Researcher: The target is acylphosphatase from Aminomonas paucivorans: MDRKRPEPQLLCRRFLVEGRVQGVGFRRAGAEMARGLGLDGWIRNRGDRVEVLVQGAPEAVGAFARWLAQGPPWARVGCVKTWEEHPVPSGFCILPSVEEEDG

The starting nanobody, numbered sequentially along its chain, is: QVQLVESGGSLVQPGGSLRLSCAASGRTPEIFAVGWFRQAPGKEREFVAAIDWIDSSTNYADSAKGRFTLSRDNTKNTVYLQMNSLKPDDTAVYYCAAQVALGSPSRLENYDYWGQGTQVTVSS

Computed backbone of the complex, before any changes:
């Protein structure tokens, strides 16, 4: 009996978005985009940056990452960095702001 | 830091095939894309192909389309460039490179880490 191809793996990735990205509706727009792509996770301000975690199908996570480079109309995104993360519960929410960590 | 090591470069006859490998190590979860570039003697380094590290979508230069296939082994953090129907014009040093900040995958200035290169020679 040949094994079937395994189900596509869910990805969970964190992004840190730098630039003029606060005060421009970034978190609301990001939540709308993530929900539209069927992604779980969260978005928040971290210091002067936007931090977002998304979990879902590779295609959806990739599309979300490409959207982050542009952001909402008034944002000026300079740099996006990314990391793998452990899985999270379903649903997408906006979290309270947190401080920048030094180092 | 990200380290990249290319291998698989060789001498082949026109019409032949060759598979290049690029093994990535270090902070590989921070990668957005891995690309292959090549540089023929006396020419500028040029884009060949790139693979998105998140969704594995691929982009190819016009000169590579239909002949080259880029793939990734996620379990080994290794990218493979399968090159078929090789022509003398494909003779070059092939470089593997990685982006760790999001940008166009076809532009060499958007790549932060580079391998040492592997020589491909297509000659009768």
């Amino acid at each position: 009996m040949d094994r079937k191809r395994p189900e596509p793996q869910l990805l969970c990735r964190r992004f840190l978005v730098e630039g003029r990205v606060q005060g421009v509706g970034f978190r609301r727009a990001g939540a709308e985009m993530a929900r539209g792509l069927g992604l779980d996770g969260w978005i928040r301000n971290r210091g002067d940056r936007v931090e977002v975690l998304v979990q879902g199908a590779p295609e959806a996570v990739g599309a979300f990452a490409r959207w982050l480079a542009q952001g909402p109309p008034w944002a000026r995104v300079g740099c996006v960095k990314t990391w793998e993360e452990h899985p999270v519960p379903s649903g997408f929410c906006i979290l309270p702001s947190v401080e920048e960590e030094d180092g | 830091q990200v380290q990249l090591v290319e291998s698989g470069g060789s001498l082949v006859q026109p019409g032949g095939s060759l598979r290049l490998s690029c093994a990535a190590s270090g902070r590989t979860p921070e990668i957005f894309a891995v690309g292959w570039f090549r540089q023929a003697p006396g020419k500028e380094r040029e884009f060949v192909a790139a693979i998105d590290w998140i969704d594995s979508s691929t982009n190819y230069a016009d000169s590579a389309k239909g002949r080259f296939t880029l793939s990734r082994d996620n379990t080994k953090n290794t990218v493979y460039l399968q090159m078929n129907s090789l022509k003398p014009d494909d003779t070059a040093v092939y470089y593997c490179a990685a982006q760790v900040a999001l940008g166009s995958p076809s532009r060499l200035e958007n790549y932060d880490y580079w391998g040492q290169g592997t020589q491909v020679t297509v000659s009768s």

Modeller: Every structure and binding effect here is inferred by computation, not measured.

Researcher: Should P to S at position 29 with V to A at position 100 be considered a gain-of-binding mutant?

Modeller: Yes, it is predicted to gain binding. Binder S29, in CDR1, keeps proline's backbone hydrogen bond to target R13 and its contact with E84. A100, in CDR3, only grazes target V80 and K81, as valine does. These unchanged contacts don't explain the gain. This mutant becomes the parent sequence.

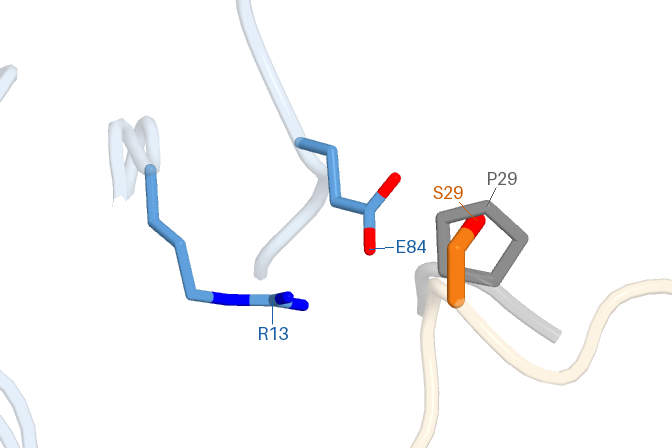
P to S at position 29 beside target R13 and E84, with the old side chain gray, the new one orange and target residues blue. Dashes in these pictures mark polar contacts in a single prediction; some don't hold up in repeat predictions, and the text doesn't count them.

Researcher: Classify I to F at position 54, S to T at positions 104 and 106, and L to P at position 108, taken together.

Modeller: Affinity-enhancing, by prediction. In CDR2, I54 lies against target R13, F15, V61 and G62. F54 also reaches L11 and A65, though binder D55 loses touch with G62. The larger ring plausibly fills this mostly nonpolar patch between strand and helix better. The CDR3 positions make no lasting target contact before or after, but their contribution can't be separated. All four changes enter the parent sequence.

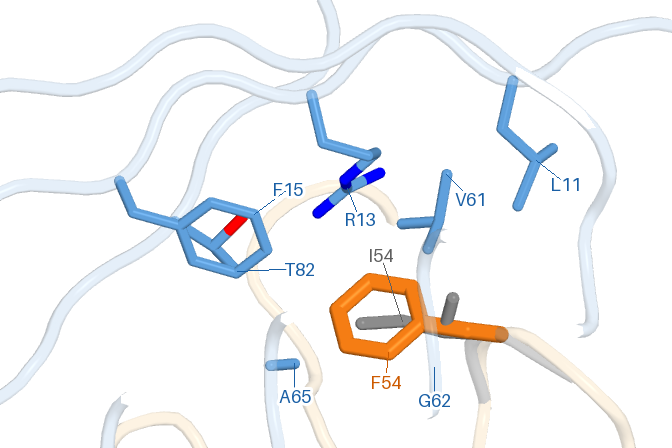
I to F at position 54, among target L11, R13, F15, V61, G62 and A65.

Researcher: How does binding shift, if at all, with F to V at position 54?

Modeller: It is predicted to shift sharply downward, with no reliable bound arrangement. Valine is hydrophobic too, but probably too short to span the patch from target L11 and F15 to A65. F54 stays.

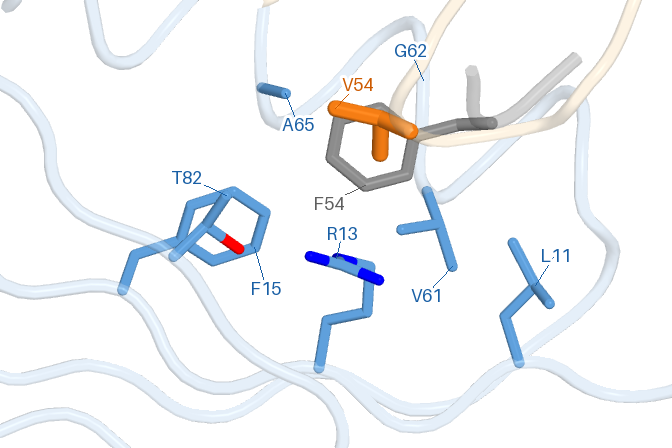
F to V at position 54, with target L11, F15, V61 and A65.

Researcher: Is D to E at position 55 with L to F at position 102 a gain-of-binding mutant?

Modeller: No, it is expected to lose much of its binding, and its placement is uncertain. In the parent sequence, D55 touches target P58 and forms a salt bridge with R66. L102 nestles against target L68, A69 and V80, with a backbone-to-backbone hydrogen bond to V80. A longer acid could misalign the bridge, or a ring could crowd the leucine's site. Neither change is kept.

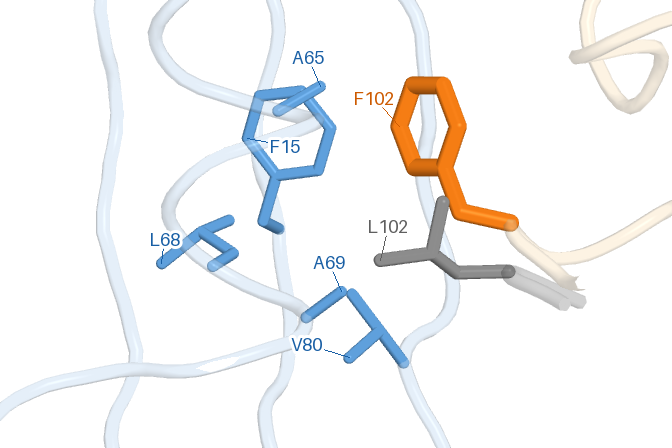
L to F at position 102, overlaid on the parent's pose, near target L68, A69 and V80.

Researcher: How would you classify D to S at position 52?

Modeller: Strongly affinity-reducing in the prediction. Binder D52, in CDR2, forms a salt bridge with target R66, whereas serine makes no lasting contact. The missing charge is the obvious suspect, but a change in the loop's shape could matter as well, so the cause is unsettled. The parent sequence stands.

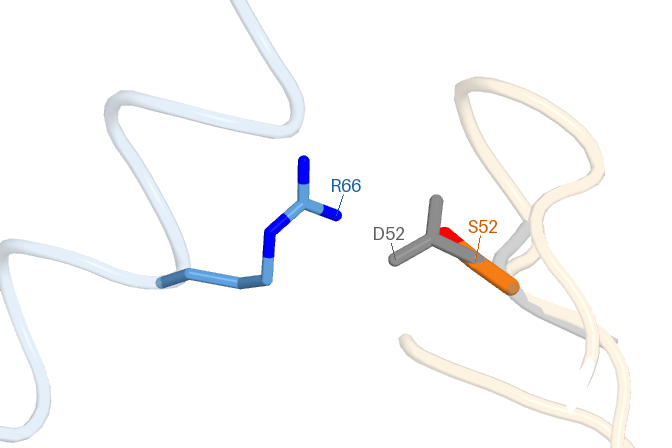
D to S at position 52, with target R66.

Researcher: Which way does binding move with S to Y at position 29 and D to Y at position 55?

Modeller: Far downward, the prediction says, and no trustworthy complex emerges. Y55 lacks the charge that D55 offers target R66, while Y29 puts a large ring where serine sits by R13 and E84. Either could be responsible, and both are dropped.

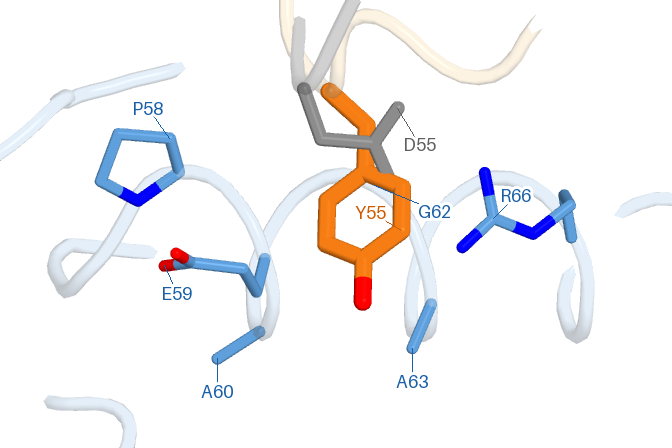
D to Y at position 55, overlaid on the parent's pose, near target P58, G62 and R66.

Researcher: Does D to V at position 55 with A to D at position 100 gain binding?

Modeller: No, the computed loss is large, with no dependable binding position. Valine cannot form the salt bridge to target R66. D100 adds a charge where alanine just brushes V80 and K81, and the nearby lysine does not appear to rescue the pair. The parent sequence is retained.

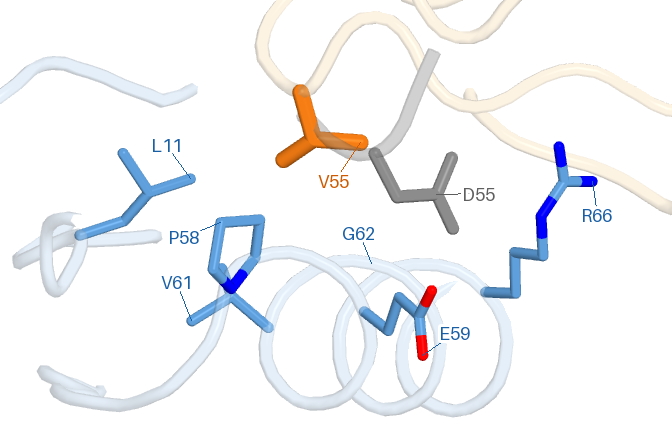
D to V at position 55, near target P58, G62 and R66.

Researcher: Which class fits S to P at position 29 on its own?

Modeller: Affinity-reducing, by a wide predicted margin, and the binder's placement becomes uncertain. Yet proline in the starting design makes the same contacts with target R13 and E84 as serine, so contacts don't explain this. Its rigid backbone may suit the loop less well alongside the other accumulated changes. S29 stays.

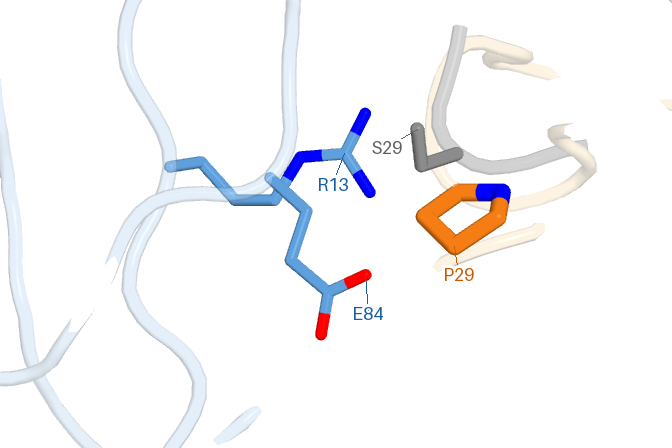
S to P at position 29, beside target R13 and E84.

Researcher: Can you tell me how binding shifts with S to Y at position 29 and F to I at position 54?

Modeller: It falls steeply in the prediction, without a credible complex. Isoleucine fits in the starting design but lacks phenylalanine's reach to target L11 and A65. Tyrosine may also be awkward beside R13 and E84, though it has not appeared alone. Neither is adopted.

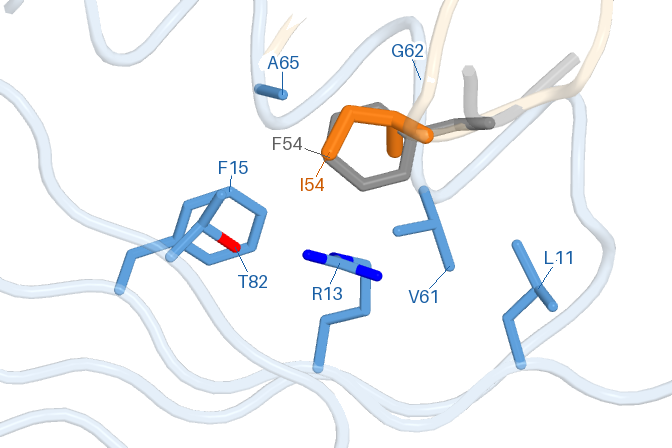
F to I at position 54, with target L11, F15, V61 and A65.

Researcher: Is there a gain from combining S to I at position 29, F to W at position 54, D to K at position 55 and L to R at position 102?

Modeller: No, a heavy loss is predicted, and the binding arrangement is unresolved. K55 would face target R66 with a like charge, and R102 would bring charge among L68, A69 and V80. W54 may overfill the phenylalanine's site, while I29 puts a nonpolar group by R13 and E84. No single culprit can be named, and all are discarded.

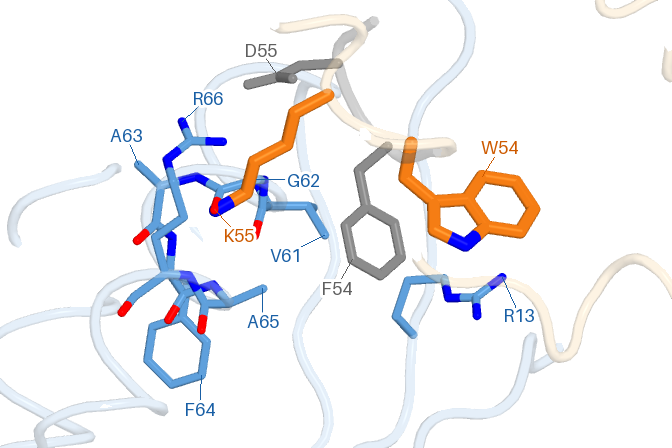
F to W at position 54 and D to K at position 55, overlaid on the parent's pose, near target R13, V61, A65 and R66.

Researcher: Classify S to N at position 29 with A to W at position 101.

Modeller: Markedly affinity-reducing, as modelled, with no reliable fit to the target. Binder A101 rests against target K81, beside L102 and its backbone hydrogen bond, so tryptophan could push that stretch of CDR3 away. Asparagine is a milder change at the R13 and E84 contact, but the effects aren't separated. The parent sequence holds.

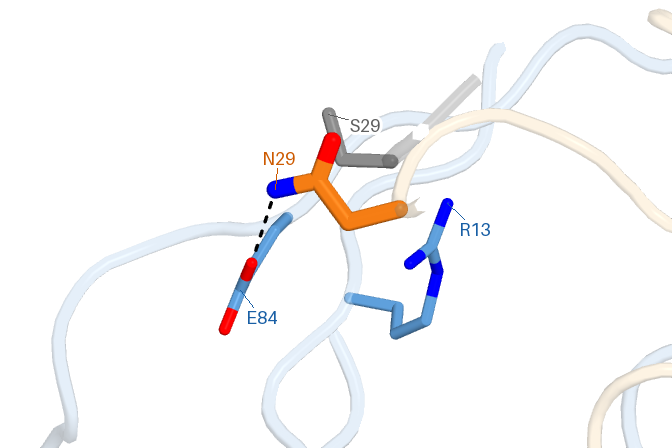
S to N at position 29, beside target R13 and E84.

Researcher: What happens to binding with S to T at position 57 and L to R at position 102?

Modeller: It is expected to drop a long way, and no convincing complex forms. Binder S57 only skims target R66, whereas L102 sits against nonpolar L68, A69 and V80. Burying arginine's charge there seems the likelier problem, although threonine isn't cleared. Both are left out.

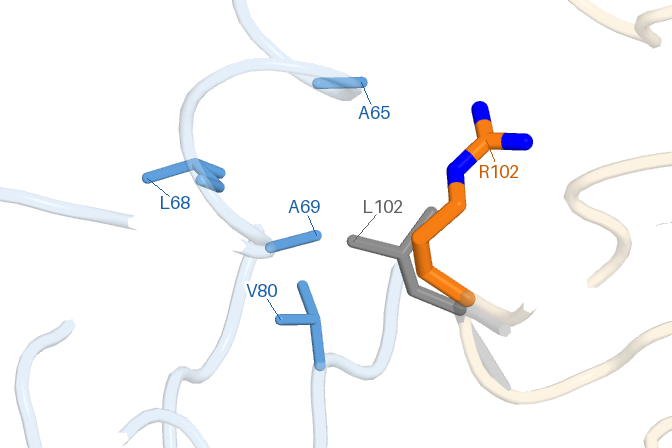
L to R at position 102, near target A65, L68, A69 and V80.

Researcher: Should I to N at position 31 with F to Y at position 54 count as a gain?

Modeller: No, predicted binding is far weaker and the placement is doubtful. Tyrosine adds a hydroxyl that may lack room or a partner near target L11, F15 and V61. Binder I31 has only glancing contact with target R13 and T82, but a polar replacement might unsettle CDR1. Neither carries forward.

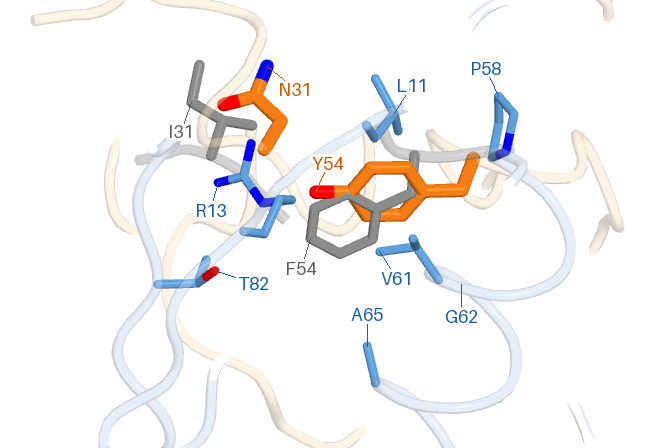
F to Y at position 54 and I to N at position 31, near target L11, R13, V61 and T82.

Researcher: Is I to L at position 31 affinity-enhancing, affinity-reducing or neutral?

Modeller: Affinity-enhancing, according to the prediction. Leucine grazes target R13 and T82 just as isoleucine does, so the contacts offer no explanation. Moving the side chain's branch away from the backbone may suit the loop. L31 joins the parent sequence.

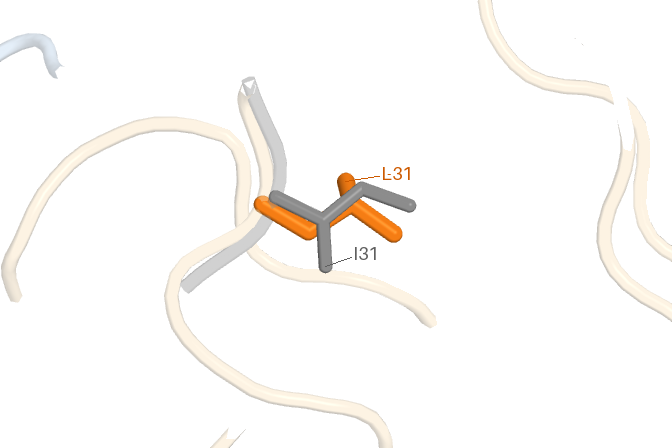
I to L at position 31, with no target residue close enough to be drawn.

Researcher: How does binding shift with S to N at position 29 and D to G at position 52?

Modeller: It is predicted to shift upward. N29 keeps the backbone hydrogen bond to target R13 and the contact with E84. G52 gives up the salt bridge to R66, while binder D55 regains target G62 and F54 loses G62 and A65.

So the bridge from position 52 is dispensable here, and its loss alone is a poor explanation for the serine result. Glycine may let CDR2 settle differently, though neither change can take sole credit. Tolerance of N29 also points toward W101 as the trouble in their earlier pairing. This is the new parent sequence.

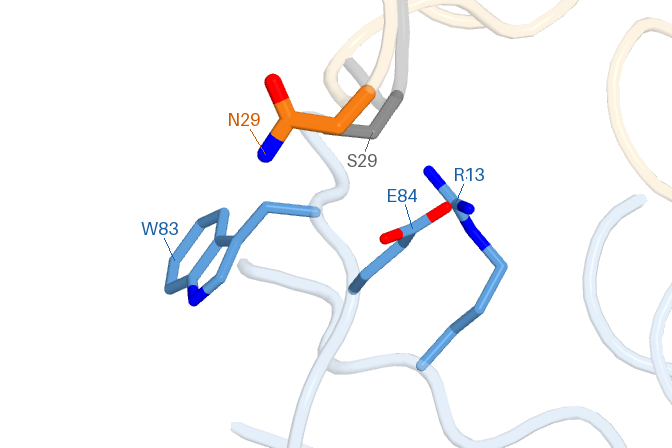
S to N at position 29, with target R13, W83 and E84.

Researcher: Is F to L at position 32 with L to I at position 102 a gain-of-binding mutant?

Modeller: No, it loses heavily in the prediction and has no well-defined placement. Binder F32, in CDR1, covers target F15, V80, K81 and T82, a surface leucine may be too small to span. Isoleucine branches next to the backbone, which could disturb position 102's hydrogen bond with V80. Both are set aside.

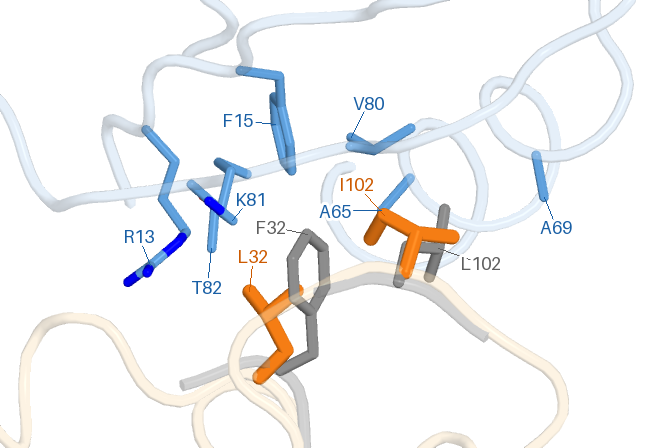
L to I at position 102 and F to L at position 32, overlaid on the parent's pose, near target F15, A69, V80 and T82.

Researcher: How do you classify D to W at position 55?

Modeller: Strongly affinity-reducing, as computed. Tryptophan keeps the contact with target G62 but loses P58 and the salt bridge to R66. A new hydrogen bond from binder S56 to target E59 doesn't compensate. This lone change suggests that a short acid suits the site much better than bulk. D55 stays.

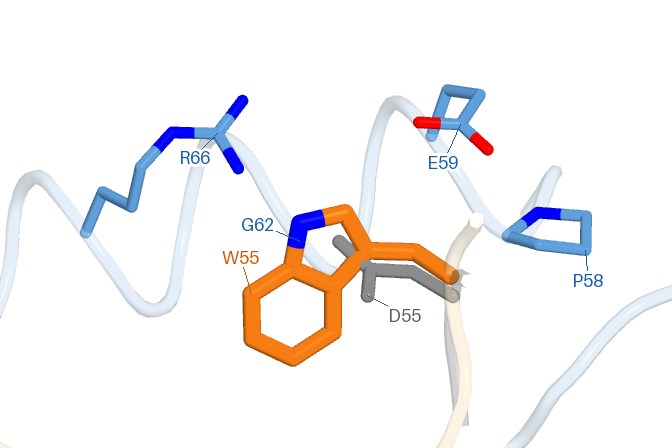
D to W at position 55, with target P58, E59, G62 and R66.

Researcher: Where does binding go with F to L at position 32, S to N at position 57, A to I at position 100 and A to V at position 101?

Modeller: Sharply downward, by prediction. L32 retains only target T82 from phenylalanine's contacts, and N57 touches R66 without the hydrogen bond serine now makes. Binder F54 loses target F15, and D55 presses against the like-charged E59.

There are additions: I100 brushes target T82 as well as V80 and K81, V101 reaches C79 as well as K81, and binder S56 gains a backbone hydrogen bond to E59. These seem outweighed by the lost aromatic packing and the charge repulsion. The parent sequence is unchanged.

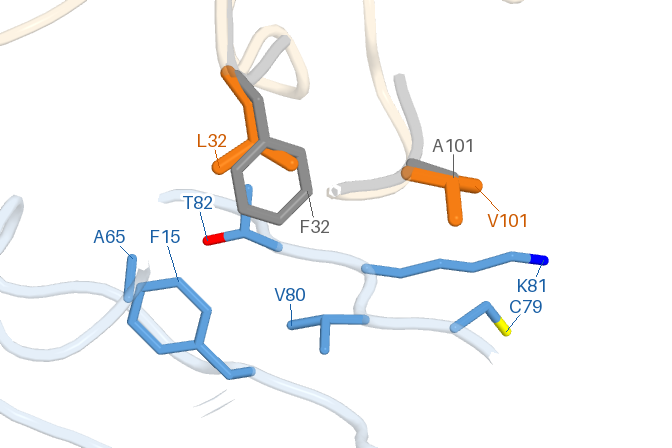
F to L at position 32 and A to V at position 101, near target F15, C79, V80, K81 and T82.

Researcher: Which design is best overall?

Modeller: The current parent sequence, which differs from the start by N29, L31, G52, F54, A100, T104, T106 and P108. It is predicted to bind far better, and its modelled interface is a confident one. Its sequence is: QVQLVESGGSLVQPGGSLRLSCAASGRTNELFAVGWFRQAPGKEREFVAAIGWFDSSTNYADSAKGRFTLSRDNTKNTVYLQMNSLKPDDTAVYYCAAQAALGTPTRPENYDYWGQGTQVTVSS

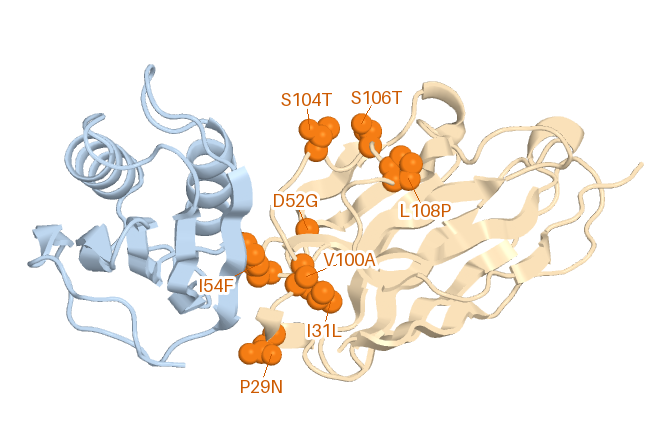
The whole final complex, with the target pale blue, the binder pale orange and side chains that differ from the start as orange spheres.

Researcher: What does this target want from a binder?

Modeller: The predictions favor well-fitted hydrophobic side chains across its strands and helix. Binder F32 covers target F15 and V80 through T82, and F54 meets L11, R13, F15 and V61. L102 lies against target L68, A69 and V80, with a backbone hydrogen bond to V80.

Around these, they favor a short acid at binder position 55 and serine at 57, both facing target R66. Position 29 does well with a small polar residue whose backbone bonds to target R13. Alanines at 100 and 101 suit the approach to target K81, leucine is preferred to isoleucine at 31, and glycine works at 52 alongside N29.

They disfavor valine at 54, tryptophan at 55, serine at 52 and a return to proline at 29. On evidence from combined changes only, they also argue against shrinking F32, enlarging A101, or altering the shape or charge of L102.